The target is GhoS, the endoribonuclease antitoxin of a type V toxin-antitoxin system from Pseudomonadota.

Target sequence: MARYTVRIELHSATWDHYKKLYEHMARAGYTDILTSGEGVKYKMPPGEYNIETSQTRDQVLESAKSCAGKVVSKYAVLVTESAGRSWDGLDRV

Starting nanobody, numbered sequentially: QVQLVESGGGLVQAGGSLRLSCTASGRTIDNYNVAWFRQAPGKEREFLATVLSEGGRTYYMDSVKGRFTISRDKGKNTVYLQMDSLKPEDTAVYYCTALDVSSPGEDYWGQGTQVTVSS

The predicted pose of the binder on its target:
């Protein structure tokens, strides 16, 4: 099992496109939630997603590209295998 | 390759309960993420809930959290949507979907089952 942070930028997109992106990502097993070591949940920035999976980094990339491509024709996807995440300024869920 | 058939829809009074079933044939859906959507006449299709293949984790949209429960019965190749405290606003055609995350082009949809909630 590995933890990935996925950033998706949809080109020429509206807020409604990002709402649809979230639905496809959720079906594929992604969340927009970070959980602290104390169990507190935070909302990730728009366009950022979290997954813990046995898939490889390249498989996560193809999965995320498939989701983005269902929403718009032009997009960018960055997948990072996460050793940890630190944050400030995120809303509690 | 995978065929999904929803069942369990029907007419129910407000405040009542209904359990929908999504049964797969052709292949086991144990390794698929399964989700429920619904669509009311004249409205966009709405995502409701999903159960993941990995770890059996579930996610619910706020509109149904606490009222609906998604679950998987691997022995029957079936996913359920238990719907409690039903409201007239829940009237829609309900669809199940199955997504193989290792093969993102494999996205299967059922034909839907009608749920009608009367006052």
């Amino acid at each position: 099992m590995a933890r990935y942070t996925v950033r998706i930028e949809l080109h020429s997109a509206t807020w409604d496109h990002y709402k649809k992106l979230y639905e496809h990502m959720a079906r594929a097993g992604y969340t927009d939630i970070l959980t602290s070591g104390e169990g507190v949940k935070y909302k990730m920035p728009p366009g950022e997603y979290n997954i813990e999976t046995s898939q490889t980094r390249d498989q996560v990339l193809e999965s995320a590209k498939s989701c983005a491509g269902k929403v718009v024709s032009k997009y960018a996807v960055l997948v990072t295998e996460s050793a940890g995440r630190s944050w400030d300024g995120l809303d509690r869920v | 390759q995978v065929q999904l058939v929803e069942s369990g829809g029907g007419l129910v009074q407000a405040g009542g309960s209904l359990r929908l079933s999504c049964t797969a044939s052709g292949r086991t859906i144990d390794n698929y993420n399964v989700a429920w959507f619904r669509q009311a006449p004249g409205k966009e299709r709405e995502f409701l809930a999903t159960v993941l293949s990995e770890g059996g984790r579930t996610y619910y949209m706020d509109s149904v959290k606490g009222r609906f429960t998604i679950s998987r019965d691997k022995g029957k190749n079936t996913v359920y949507l238990q719907m409690d405290s039903l409201k007239p606003e829940d009237t829609a055609v309900y669809y199940c979907t199955a997504l193989d995350v290792s093969s993102p082009g494999e996205d299967y949809w059922g034909q839907g089952t009608q749920v009608t909630v009367s006052s």

Every structure and binding outcome here is a prediction from a modeled interface, not a measurement.

Following T50A and T97S, the complex shows roughly unchanged predicted binding. In CDR2, A50 rests against the target's R27, which threonine only grazed. In CDR3, serine keeps a hydroxyl and with it the hydrogen bond to R27. The starting design stays.

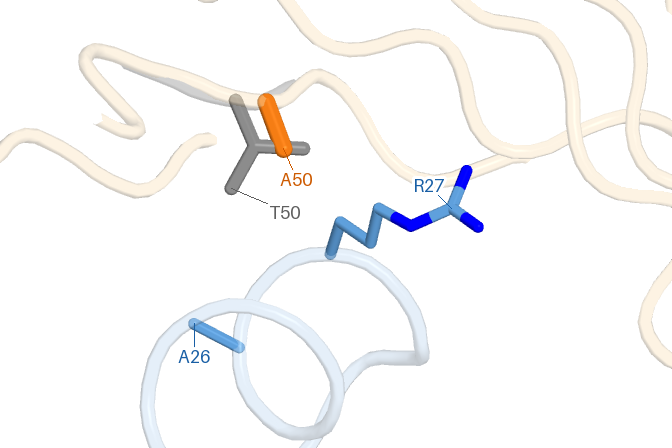
T50A beside target A26 and R27, with the old side chain gray, the new one orange and target residues blue. Each close-up shows one of several predicted models, with close polar atoms joined by dashes; the discussion ignores those that don't recur across predictions.

For binding to the target, N33L, R57N and V101Q together are predicted to be very detrimental, leaving no reliable binding mode. The binder's N33, in CDR1, hydrogen-bonded to the backbone of target R27 and A28, which a leucine side chain cannot do. Binder V101 also touched target A28 and Q55, while R57 contributed little contact. Any of the three could be responsible.

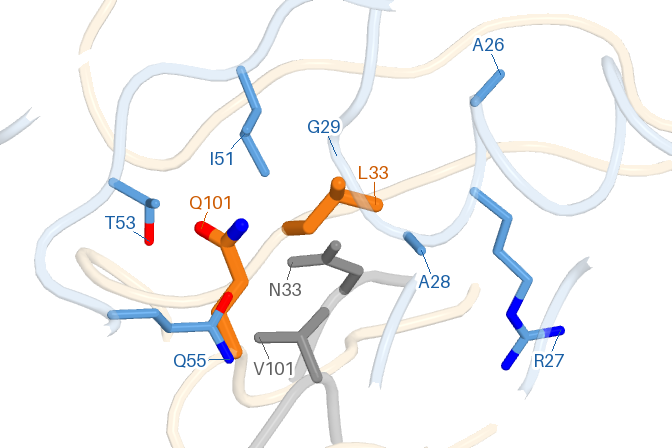
N33L and V101Q with target A26, R27, A28, G29, I51, T53 and Q55.

Modeled next are A35R and E54R, which appear to impair binding severely, with no dependable pose. The binder's small A35 sat against target R27, so arginine may bring crowding and charge repulsion. The binder's E54, in CDR2, loses the carboxylate that hydrogen-bonded to target T53 and S54.

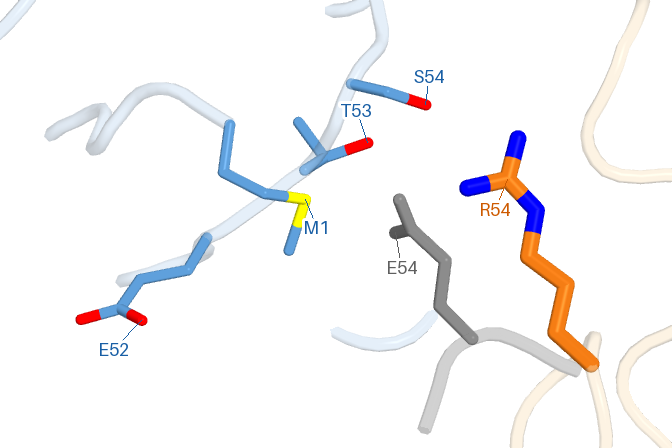
E54R overlaid on the earlier pose, with target M1, E52, T53 and S54.

Checked in silico, T97V looks like a major downgrade, and the nanobody can no longer be placed with confidence. Valine is about threonine's size but lacks the hydroxyl that bonded to target R27. Since the serine variant kept that bond and held up, the hydroxyl is probably what matters.

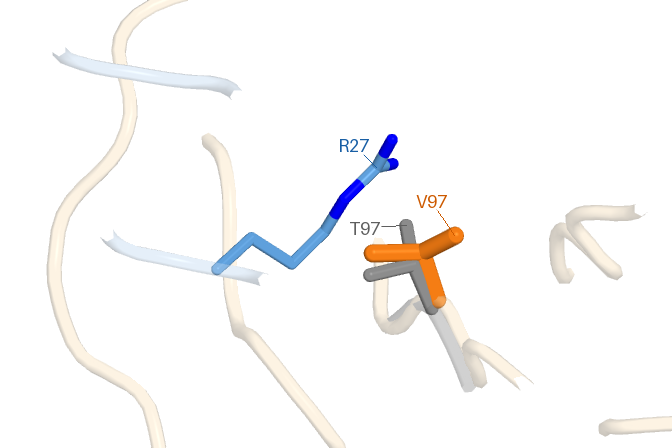
T97V beside target R27.

L99D, P104Y and D107W on the target: a probable large impairment, without a trustworthy pose. In CDR3, L99 lay against target R27 and A28, P104 touched target S66, and D107 formed salt bridges with target R27 and K70. Replacing that acid with tryptophan is a plausible cause, though the substitutions can't be separated.

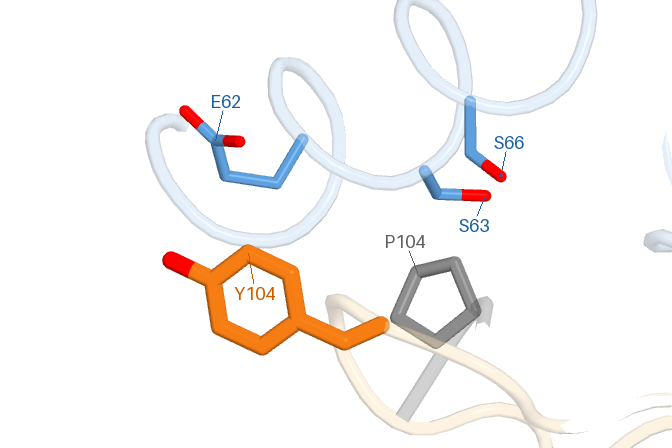
P104Y overlaid on the earlier pose, with target E62, S63 and S66.

Following L52I, S53W and Y59L in CDR2, predicted binding improves greatly. I52 keeps leucine's contact with target G29, and W53 reaches target Q55, where serine had no steady partner. L59 gives up tyrosine's hydrogen bond to target Y22 and settles against A26, G29 and T31. The binder's R57 also gains a hydrogen bond to the target's G29 backbone. A closer overall fit of the loop may explain the gain, and this becomes the best design so far.

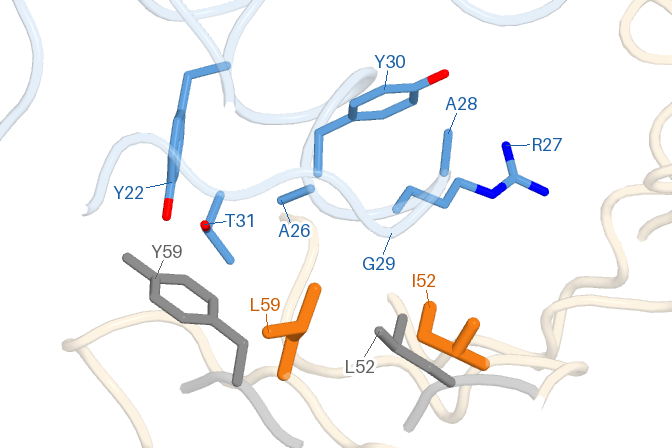
Y59L and L52I with target Y22, A26, R27, A28, G29, Y30 and T31.

The pair N33Q and L99F is predicted to be highly detrimental, yielding no convincing complex. The binder's N33 and L99 both met target R27 and A28. The replacements keep their polar and hydrophobic character but are larger, so space there may be tight.

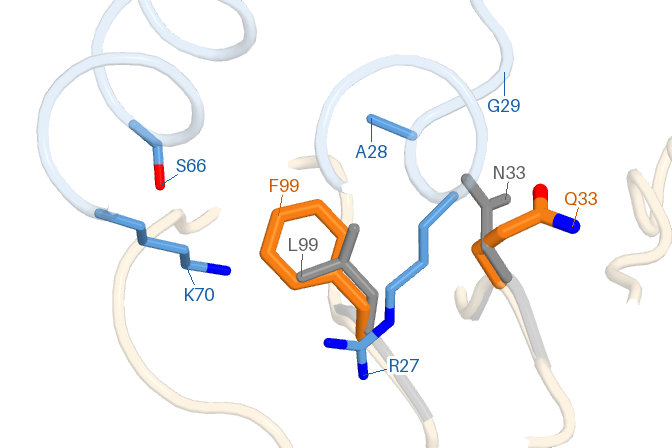
N33Q and L99F overlaid on the earlier pose, with target R27, A28, G29, S66 and K70.

Modeling L99M alone appears to leave binding about the same. The flexible methionine keeps contact with target A28 but lets go of R27, and the hydrogen bond to target S66 passes from the binder's P104 backbone to its G105. Leucine seems dispensable here, but the substitution is not carried forward.

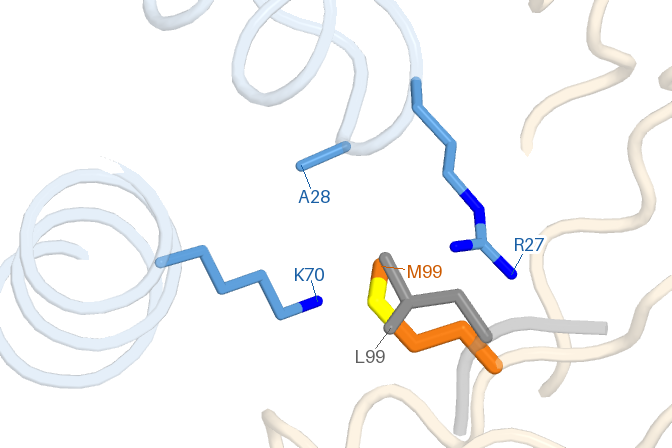
L99M with target R27, A28 and K70.

In silico, E54S with L59M looks like a steep downgrade. M59 still touches target A26 and T31, trading G29 for Y22. Serine, however, keeps none of glutamate's steady contacts with target M1, T53 and S54, and the binder's neighboring W53 leaves target Q55. Losing the glutamate's hydrogen bonds is the likelier cause.

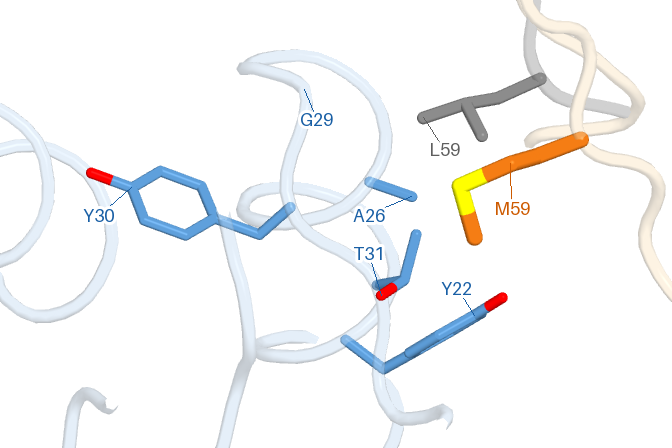
L59M with target Y22, A26, G29, Y30 and T31.

E54D and L59V on the target: a probable impairment. Both side chains are shorter. Aspartate keeps the charge but only brushes target T53 and S54, suggesting that reach matters, and valine merely skims target Y22 and A26. The contact between binder W53 and target Q55 also goes, as does the salt bridge from binder D107 to target K70.

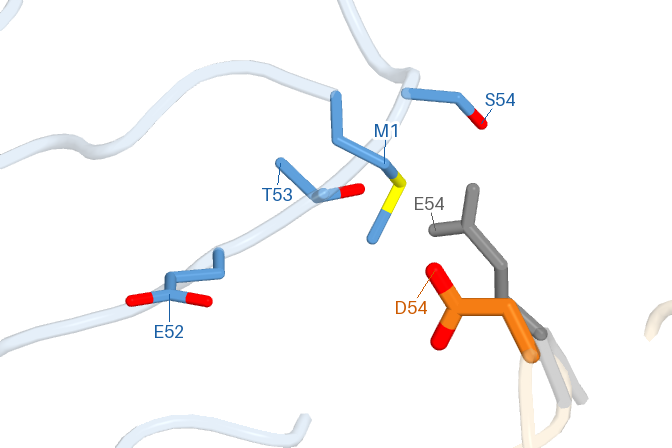
E54D with target M1, E52, T53 and S54.

Following T50E, L59N and G105A, predicted binding is far weaker and the pose is unresolved. The binder's T50 lay against target R27, where glutamate may be too large despite its complementary charge. L59 covered target A26, G29 and T31, and G105 sat close to target S66. No single substitution can be blamed.

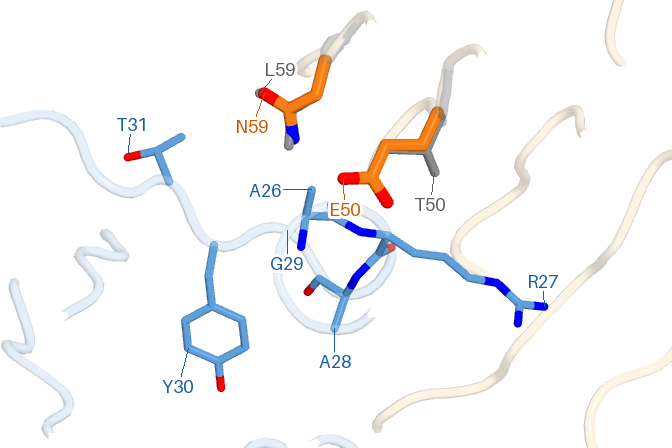
L59N and T50E overlaid on the earlier pose, with target A26, R27, A28, G29, Y30 and T31.

For binding, N33D, P104V and G105L are expected to be very detrimental, and no reliable arrangement emerges. Aspartate lacks the amide that let binder N33 donate hydrogen bonds to the target backbone. Replacing both proline and glycine could also reshape CDR3 where it meets target S63 and S66.

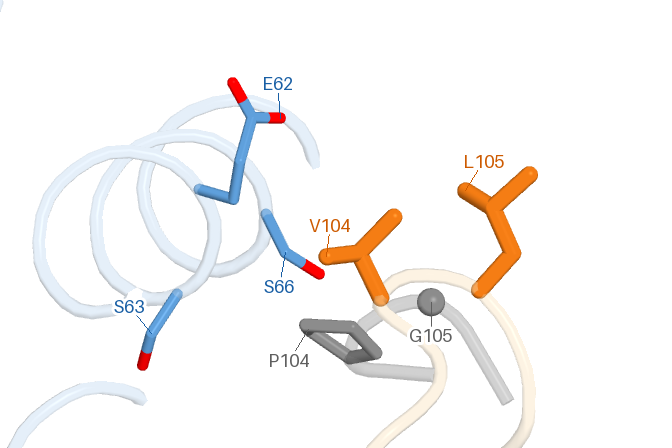
P104V and G105L overlaid on the earlier pose, with target E62, S63 and S66.

What is modeled now is D107E, and it appears to enhance binding. Glutamate retains the salt bridges to target R27 and K70, and its extra length may let CDR3 sit more comfortably. Binder P104 gains contact with target E62, and G105 takes over the hydrogen bond to target S66, although binder N33 loses its bond to the R27 backbone. This is now the best design so far.

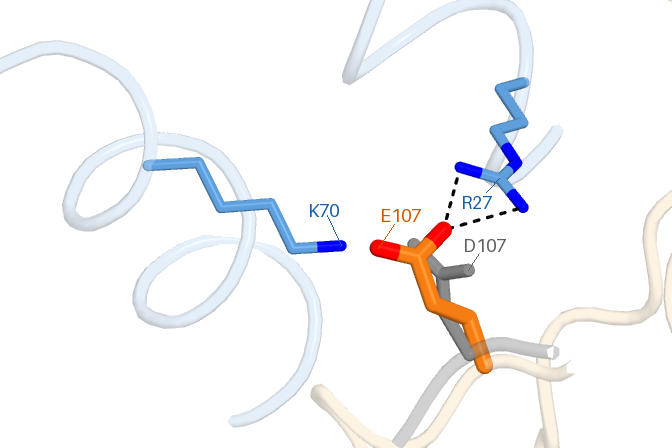
D107E with target R27 and K70.

Checked computationally, L59N with L99D looks like an upgrade. N59 replaces nonpolar contact with hydrogen bonds to the backbone of target A26 and Y30. D99 trades leucine's contacts for a salt bridge with target R27. Binder T50 gains a hydrogen bond to the R27 backbone, while N33 loses its bond to target A28. Both substitutions appeared earlier in unsuccessful variants, so their companions or the surrounding design probably made the difference. Both are carried forward.

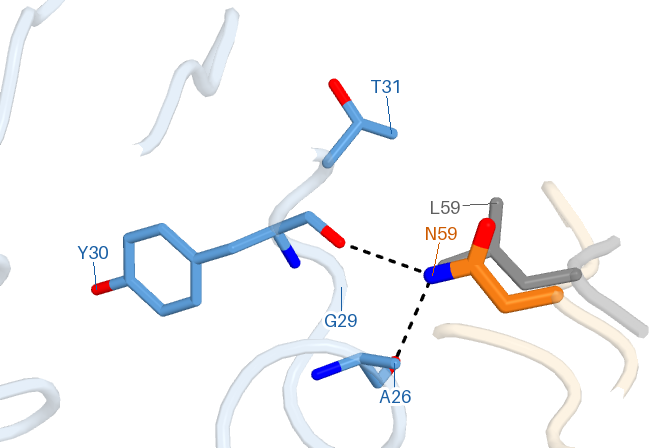
L59N with target A26, G29, Y30 and T31.

I52E and V101F on the target: a probable severe impairment, with no credible docking. The binder's I52 covered target G29, where a charged group may find no partner. Its V101 only grazed target Q55, and there may be no room for an aromatic ring.

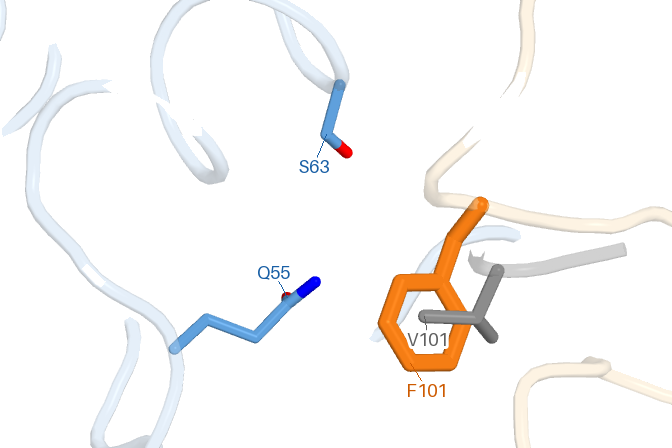
V101F overlaid on the earlier pose, with target Q55 and S63.

Following N33D, R57K and N59L, predicted binding falls sharply and the pose becomes uncertain. Binder N33 was by now only lightly engaged, but R57 and N59 hydrogen-bonded to the target backbone at G29, A26 and Y30. Lysine may not reproduce arginine's geometry. Leucine cannot make those bonds either, but it served well at 59 before and is unlikely to be the whole explanation.

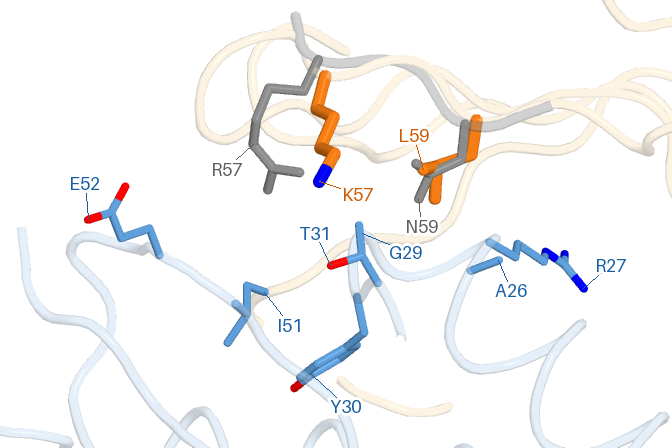
N59L and R57K overlaid on the earlier pose, with target A26, R27, G29, Y30, T31, I51 and E52.

The CDR3 substitutions S102L, P104L and G105D are predicted to be detrimental. L102, like serine, finds no steady partner. L104 keeps target E62 but loses S63, and D105 lacks glycine's backbone hydrogen bond to target S66. Binder E107 also loses target K70, suggesting that the loop has shifted.

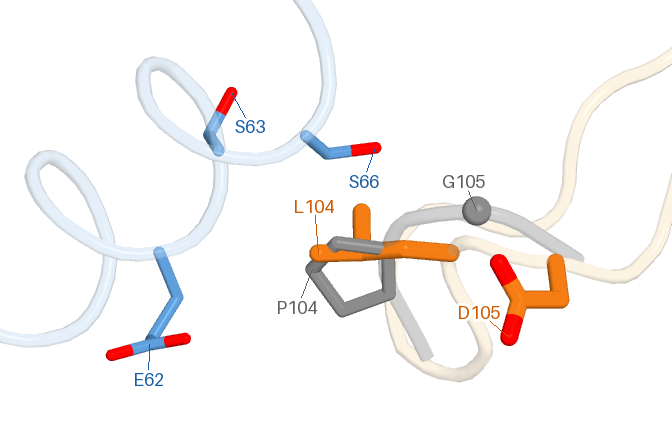
P104L and G105D with target E62, S63 and S66.

When W53Q and V101L are modeled, they appear to impair binding greatly. Glutamine loses tryptophan's contact with target Q55, and L101 only brushes target A28. The binder's D99 loses its salt bridge to target R27, and P104 leaves target E62 and S63, so the disturbance seems to spread through CDR3.

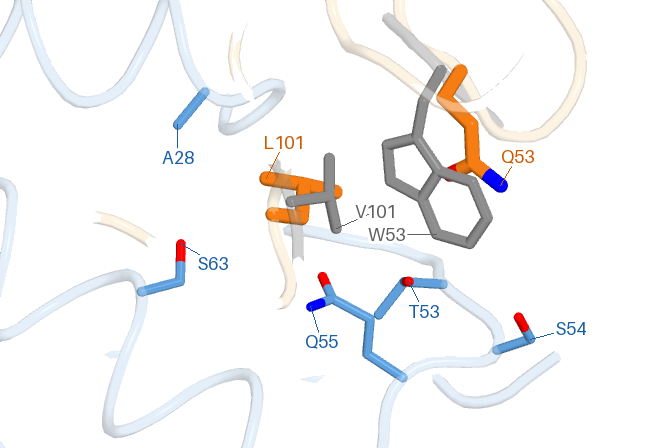
W53Q and V101L with target A28, T53, S54, Q55 and S63.

The best design overall carries L52I, S53W, Y59N, L99D and D107E. It has a confidently modeled interface and is predicted to bind far better than the starting nanobody.

Final sequence: QVQLVESGGGLVQAGGSLRLSCTASGRTIDNYNVAWFRQAPGKEREFLATVIWEGGRTNYMDSVKGRFTISRDKGKNTVYLQMDSLKPEDTAVYYCTADDVSSPGEEYWGQGTQVTVSS

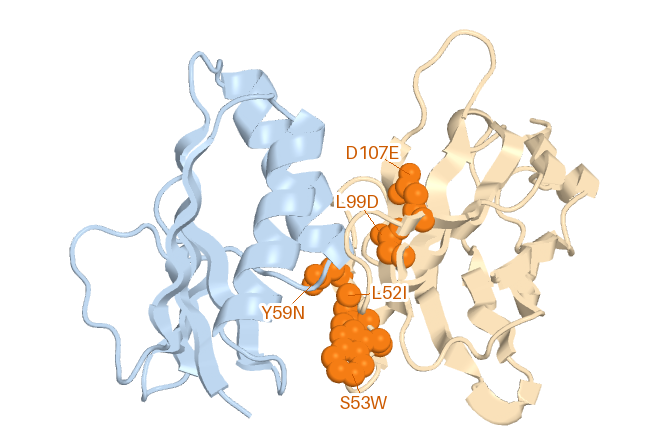
The final complex, with the target pale blue, the binder pale orange and side chains that differ from the start as orange spheres.

The predictions favor a binder built around the target's R27. The nanobody surrounds it with framework aromatics F37 and F47, a small residue at 50, a hydroxyl at 97 and acids at 99 and 107. At 107, glutamate is preferred to aspartate and also pairs with target K70.

In CDR2, the models favor isoleucine at 52 against target G29, tryptophan at 53 against target Q55, and a glutamate at 54 long enough to hydrogen-bond to target T53 and S54. Binder R57 and N59 engage the exposed target backbone at A26, G29 and Y30, though leucine also works at 59. In CDR3, P104 and G105 fit against the target helix bearing E62, S63 and S66.

The clearest thing to avoid is losing the hydroxyl at 97. The predictions also discourage shortening the binder's E54, adding bulk at 35, 50 or 101, and replacing N33, P104 or G105, although those changes were only tried alongside others.